User: I have a nanobody designed against the penicillinase repressor from Eubacteriales.

Target: MEAKYNLSSQEYEIMSILWKENREMTLAEIADLLWDAGFEISIGTVKTYLQRIVKKGALIAPKHGHKLMYMPSSSEEAFAQKWTQDFLNKSFRGSLKAFICTLTGNHDLSEEEKKMLRNLYDDK

Starting nanobody: QVQLVESGGGLVRPGGSLRLSCAASGSISSLSLVGWYRQAPGKQRELVARIFKRGSTNYADSVKGRFTISRDNAKNAVYLQMNSLKPEDTAVYYCNAYEFGYGLGEYWGQGTQVTVSS

This is the structural model for those sequences.
């Protein structure tokens, strides 16, 4: 099991099926779905994970009267994009250049890399 | 890496039956859920039926009582028995599988055409 974005491994697994469902579900429905899919955790543990995921921004919990429902806050792609932007802002002050320099292990880009970045920038 | 191959599609008259098969290259019993989606021309792909690892099933309301999904672990296959077929069941039917623990563990078959026509 692997963590992705700011989600733990188990949080990511839960979200992967909720992104596939892409609908509002009660705690009980989510717990039943996970059980049927072979995910062996109690409903109380599921509730704890859902609350953590809501706090991390991948899940929202709109109410329908007094009934608490859960659904993904966005598609997985949109969540990944937001996480990447937050990562860049926190680690590189939003600088794509600084990130690329760190990724390459130095500040010098090859002429091919420079050309590629110019083409990408100009096409924006 | 799981490959899915559908078979059993074809042309059938209203009221007829077809049985779709989905064969997997990996163990089908280890997959979290396996099912069938369909897409008619100009429409979005929709869930038809699915079977979970622990054996429970879900069906679209439009097919309840007419379609039955089943799994045969010995043959490593999932089946969709389609009875009392209607023209509105005409679509390409896709086998789909999902595996927990890998966020990109969703697999699709190439699709098989089902046509219900006089």
């Amino acid at each position: 099991m692997e963590a992705k974005y700011n989600l733990s491994s188990q949080e990511y697994e839960i979200m992967s099926i909720l992104w596939k469902e892409n609908r509002e579900m009660t705690l009980a429905e989510i717990a039943d779905l996970l059980w049927d899919a072979g995910f062996e955790i109690s409903i109380g543990t599921v509730k704890t994970y859902l609350q953590r995921i809501v706090k991390k921004g991948a899940l929202i919990a709109p109410k329908h009267g007094h009934k608490l429902m859960y659904m993904p806050s966005s598609s997985e792609e949109a969540f990944a994009q937001k996480w990447t932007q937050d990562f860049l802002n926190k680690s590189f002050r939003g600088s794509l250049k600084a990130f690329i320099c760190t990724l390459t292990g130095n500040h010098d880009l090859s002429e091919e890399e420079k050309k590629m970045l110019r083409n990408l920038y100009d096409d924006k | 890496q799981v490959q899915l191959v559908e078979s059993g599609g074809g042309l059938v008259r209203p009221g007829g039956s077809l049985r779709l098969s989905c064969a997997a290259s990996g163990s089908i019993s280890s997959l979290s859920l396996v099912g069938w989606y369909r897409q008619a021309p100009g429409k979005q792909r929709e869930l038809v039926a699915r079977i979970f690892k622990r054996g429970s099933t879900n069906y679209a309301d439009s097919v309840k009582g007419r379609f039955t999904i089943s799994r045969d672990n010995a043959k490593n296959a999932v089946y969709l028995q389609m009875n009392s077929l209607k023209p509105e069941d005409t679509a390409v039917y896709y086998c789909n599988a999902y595996e927990f623990g890998y966020g990109l563990g969703e697999y699709w078959g190439q699709g098989t055409q089902v046509t219900v026509s006089s």

How does it sit?

Model: It lies across a mostly helical patch and the adjoining loop. With each chain numbered sequentially, the nanobody's CDR2 meets target E21 and the stretch from L33 to E40, while its CDR3 reaches target S16, I17, K20 and nearby hydrophobic residues. All structures and outcomes here come from computational prediction, not measurement. Each candidate is compared with the reference, the best design so far. Replacements are always in the binder.

User: Binder F52 rests on target L33, D36 and A37, F100 on I17, L34, A37 and F39, and E106 pairs with K20. Would ordering F52Y+F100L+E106D give me a better binder?

Model: Yes, a better one is predicted, and it becomes the reference. Y52 keeps the ring's contacts and adds a hydrogen bond to target E21, a plausible source of the gain. L100 fits against target E13, I17, A37 and F39, and D106 preserves the salt bridge.

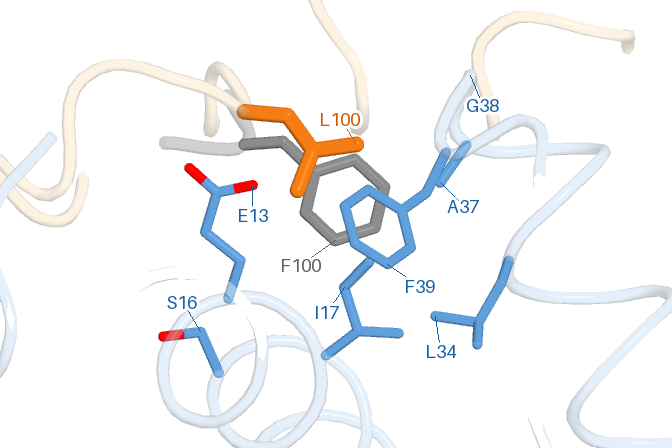
F100L near target I17, A37 and F39, with the old side chain gray, the new one orange and the target blue. These views use one predicted model apiece and draw its polar contacts as dashes; the description keeps to bonds found in a majority of the models.

User: Binder S32 and S56 hydrogen-bond to the target's A37 backbone and D36, respectively; G101 bonds to E13, which Y102 only grazes. Does S32N+S56R+G101D+Y102F impair binding?

Model: No, predicted binding improves, so these carry forward too. R56 forms a salt bridge with target D36 and leans on target L33, apparently outweighing its closeness to the positive R23. F102 lies against target E2, S9, Y12 and E13. N32 keeps the backbone bond, while D101 makes little contact.

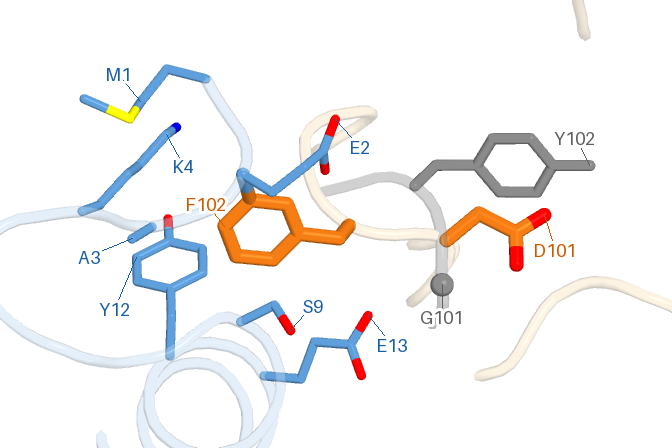
Y102F and G101D near target S9, Y12 and E13.

User: Binder L33 covers target I17 and K20, Y52 bonds to E21, and R56 pairs with D36. If built, would L33E+Y52F+R56S beat the reference?

Model: Probably not; it is predicted to fall far short. The pose shifts, and the Y52 bond and R56 salt bridge vanish. E33 pairs with target K20 but sits near E21, where repulsion may add to the cost.

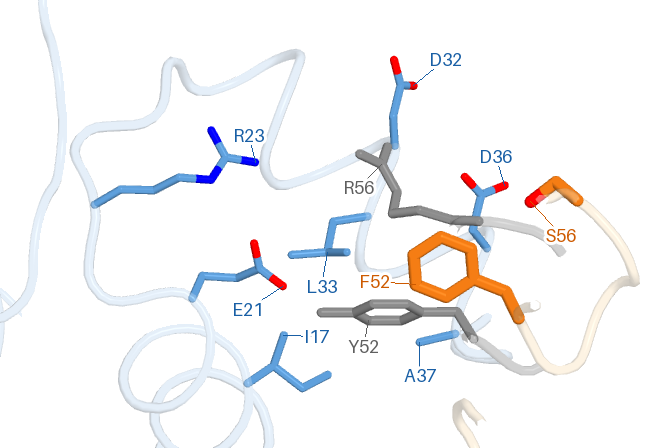
Y52F and R56S near target E21, L33 and D36.

User: Binder Y98 bonds to target S16 and also touches I17 and K20; L104 has no lasting contact. Should I expect Y98L+L104A to boost binding?

Model: Yes, a boost is predicted, making this the reference. L98 covers the same residues without the hydrogen bond, and A104 meets target Y12. Smaller side chains may let the loop settle more snugly.

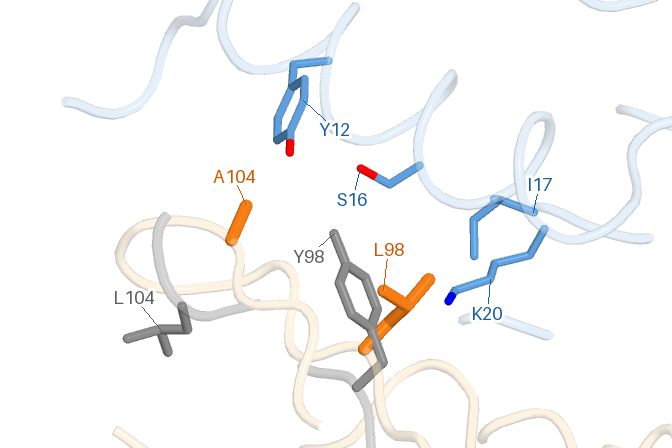
Y98L and L104A near target Y12, S16, I17 and K20.

User: Binder R54 bonds to the target backbone at W35 and F39 and pairs with E40. N58 bonds to target E21, and N96 to K20. Would R54Q+N58K+N96Y give me a better binder?

Model: No, a far worse one is predicted. No reliable pose emerges, so the cause is uncertain, though glutamine lacks arginine's reach and charge.

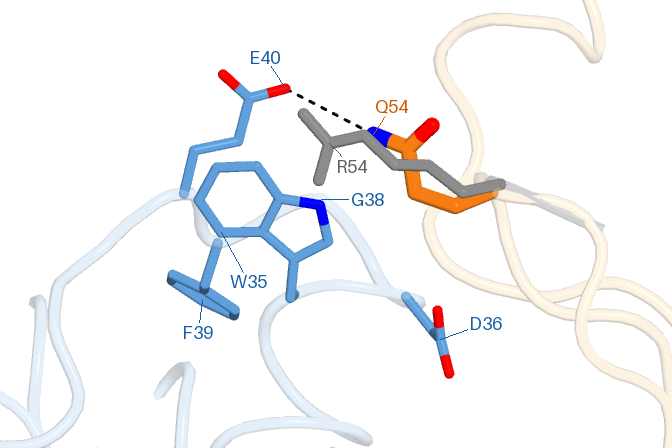
R54Q near target W35, F39 and E40.

User: Binder R56 pairs with target D36, N58 bonds to E21, and L98 covers S16, I17 and K20. Does R56S+N58D+L98Y impair binding?

Model: Yes, severely, in the prediction. S56 manages only a hydrogen bond to target D36, and Y98 bonds to S16 but leaves I17. Binder positions 52 and 58 both lose target E21, which may repel the new aspartate.

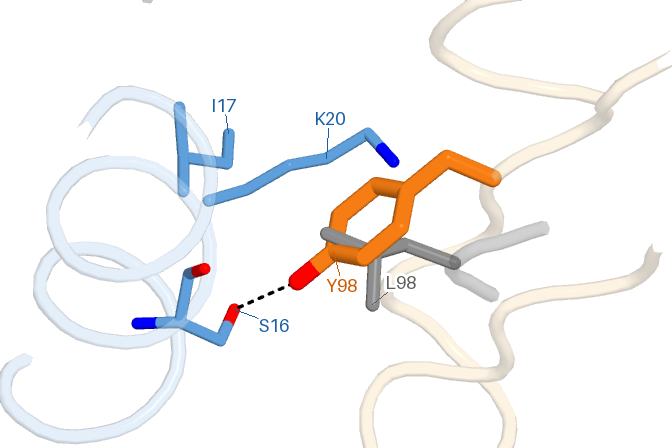
L98Y near target S16, I17 and K20.

User: Binder N32 bonds to the target's A37 backbone and N58 to E21, while L98 and L100 both touch I17. Would N32I+N58L+L98I+L100F beat the reference?

Model: Probably not; it is predicted to fall short. Both hydrogen bonds go, and binder L33, I98 and F100 all miss target I17. Either loss could explain the decline.

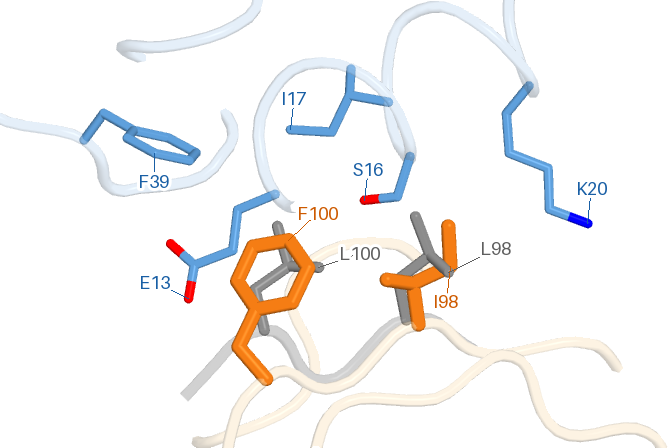
L100F and L98I near target E13, I17 and K20.

User: Binder N32 holds target A37, R54 grips the loop around F39, and binder L33 and L100 flank I17. Should I expect N32G+L33Q+R54L+L100R to boost binding?

Model: No, expect a steep decline. The prediction yields no dependable pose. Putting polar groups on a hydrophobic patch while removing the loop's charged partner may be responsible.

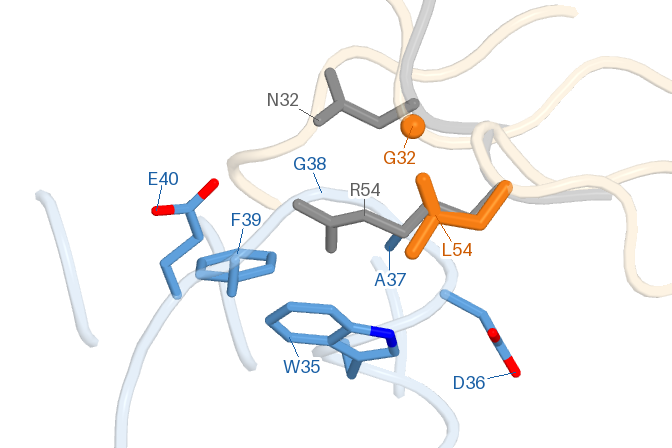
R54L and N32G near target W35 through E40, overlaid on the reference pose.

User: Binder N32 bonds to target A37, Y52 and N58 to E21, and L98 rests on I17 and K20. Would ordering N32D+Y52F+N58T+L98K give me a better binder?

Model: No, it is predicted to be much worse, with its placement unresolved. Possibly target E21 misses the tyrosine hydroxyl, or target K20 repels the new lysine.

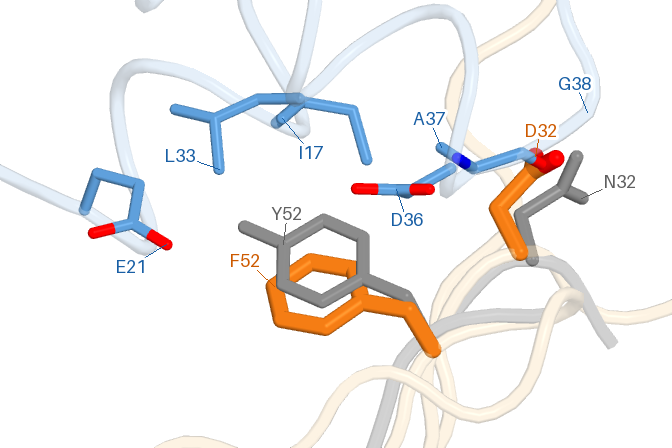
Y52F and N32D near target E21, D36 and A37, overlaid on the reference pose.

User: Binder N32 bonds to target A37, R54 pairs with E40, and N58 bonds to E21. Does N32S+R54S+N58D impair binding?

Model: Yes, predicted binding suffers badly. S32 keeps its bond, but S54 reaches only target D36, and D58 puts a negative charge beside target E21. Binder L33 also loses its contacts. The short serine and the charge repulsion are both suspects.

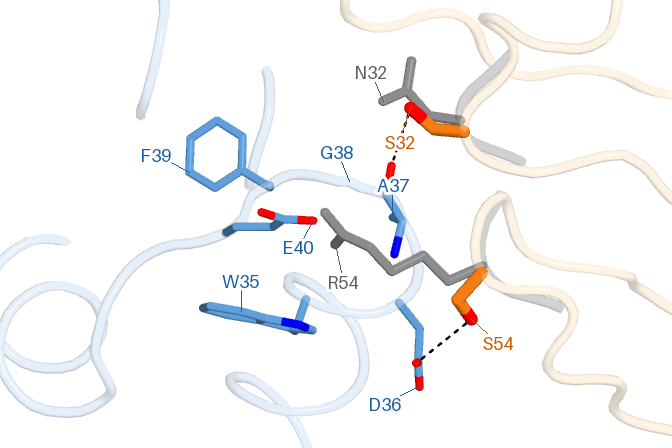
R54S and N32S near target D36, A37 and E40.

User: Binder N32 holds the target's A37 backbone, R54 spans W35 to E40, and L98 and L100 share I17. Would N32P+R54S+L98Y+L100F beat the reference?

Model: Probably not; the predicted shortfall is large. P32 cannot donate a hydrogen bond, S54 again touches only target D36, and binder N96 releases target K20. Y98 leaves target I17, but F100 keeps it, so the lost polar contacts seem the likelier problem.

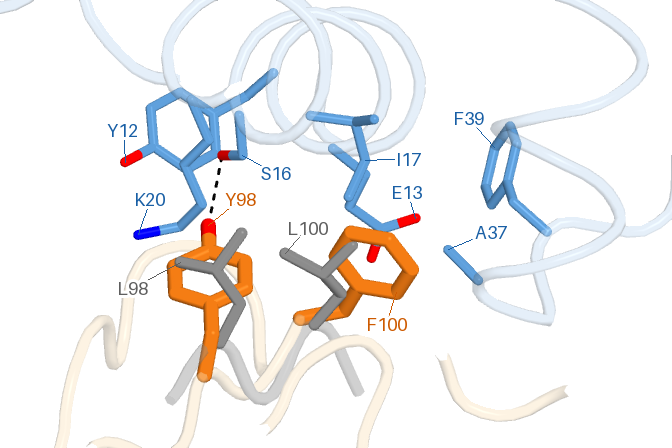
L100F and L98Y near target S16, I17 and F39.

User: Binder R54 and R56 pair with target E40 and D36, N32 bonds to A37, and L98 covers I17. Should I expect N32S+R54S+R56S+L98Y to boost binding?

Model: No, expect a large drop, with no trustworthy pose. All four restore starting residues except S54, which suggests, without isolating it, that losing R54 matters.

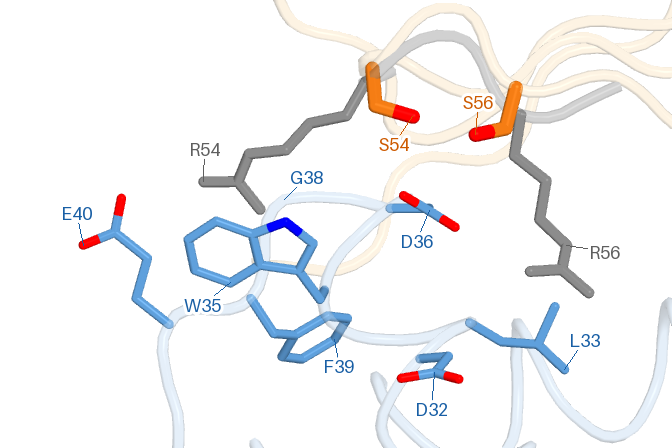
R54S and R56S near target D36 and E40, overlaid on the reference pose.

User: Binder R56 touches target L33 and pairs with D36; L100 meets E13, I17 and F39. Would R56K+L100I give me a better binder?

Model: No, a worse one is predicted. K56 touches target D36 without a salt bridge, and both I100 and binder L33 lose target I17. Side-chain shape seems to matter even when charge and hydrophobicity are conserved.

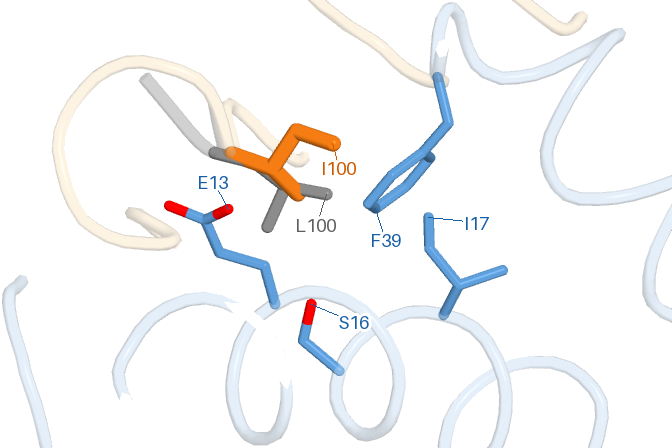
L100I near target E13, I17 and F39.

User: Binder L33 lies on target I17 and K20, while F102 has no persistent contact in this reference. Does L33E+F102G impair binding?

Model: Yes, it is predicted to weaken binding greatly. E33 touches only target K20, and G102 brushes target E2. Glutamate probably suits this hydrophobic spot poorly, though glycine could also loosen CDR3.

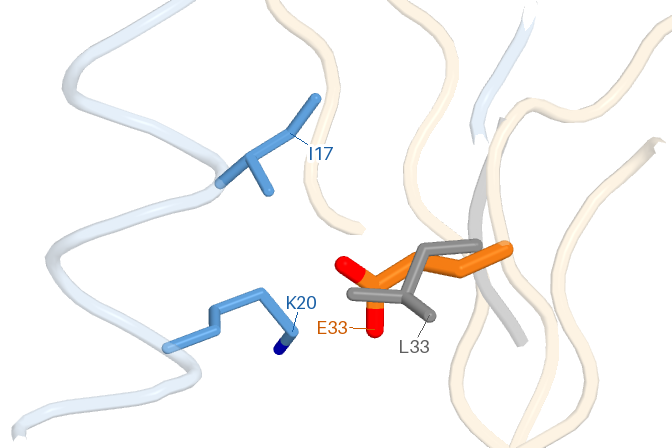
L33E near target I17 and K20.

User: Binder Y52 bonds to target E21, R54 pairs with E40, N96 bonds to K20, and L100 covers I17 and F39. Would Y52L+R54T+N96Y+L100N beat the reference?

Model: Probably not; it is predicted to trail far behind. No convincing pose forms, so blame cannot be assigned, but polar anchors and hydrophobic cover are removed together.

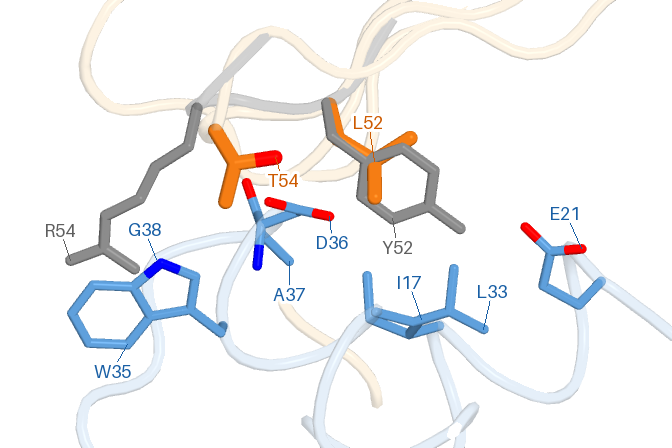
Y52L and R54T near target E21, W35 and D36, overlaid on the reference pose.

User: Which design comes out best, and what does this target want?

Model: The best carries S32N+F52Y+S56R+Y98L+F100L+G101D+Y102F+L104A+E106D. It has a confidently modelled interface and is predicted to bind far better than the start.

Final nanobody: QVQLVESGGGLVRPGGSLRLSCAASGSISSLNLVGWYRQAPGKQRELVARIYKRGRTNYADSVKGRFTISRDNAKNAVYLQMNSLKPEDTAVYYCNALELDFGAGDYWGQGTQVTVSS

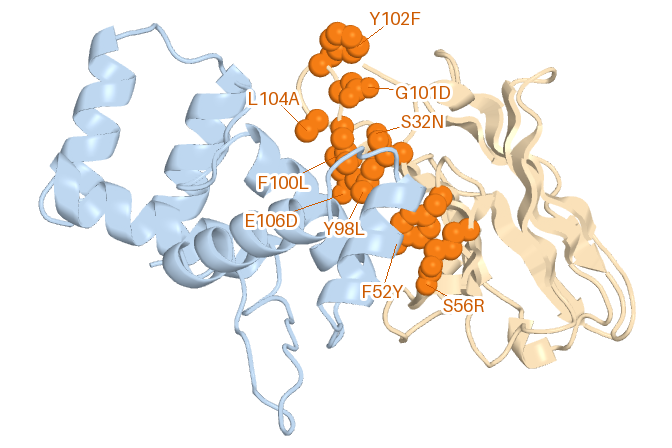
The final complex, with the target pale blue, the binder pale orange and the changed side chains as orange spheres.

Replacements always came in groups, so individual credit is inferred. The predictions favor binder leucines at 33, 98 and 100 around target I17, ringed by polar contacts. Binder R54 reaches target E40 and the loop backbone, and R56 pairs with target D36. Target E21 takes a salt bridge from R50 and hydrogen bonds from Y52 and N58. Target K20 is met by N96 and an acid at 106, and the A37 backbone by a small hydrogen-bond donor at 32.

The predictions disfavor shortening either arginine at 54 or 56, removing the hydroxyl at 52, placing acids at 33 or 58 near target E21, and trading the leucines for polar, aromatic or beta-branched side chains.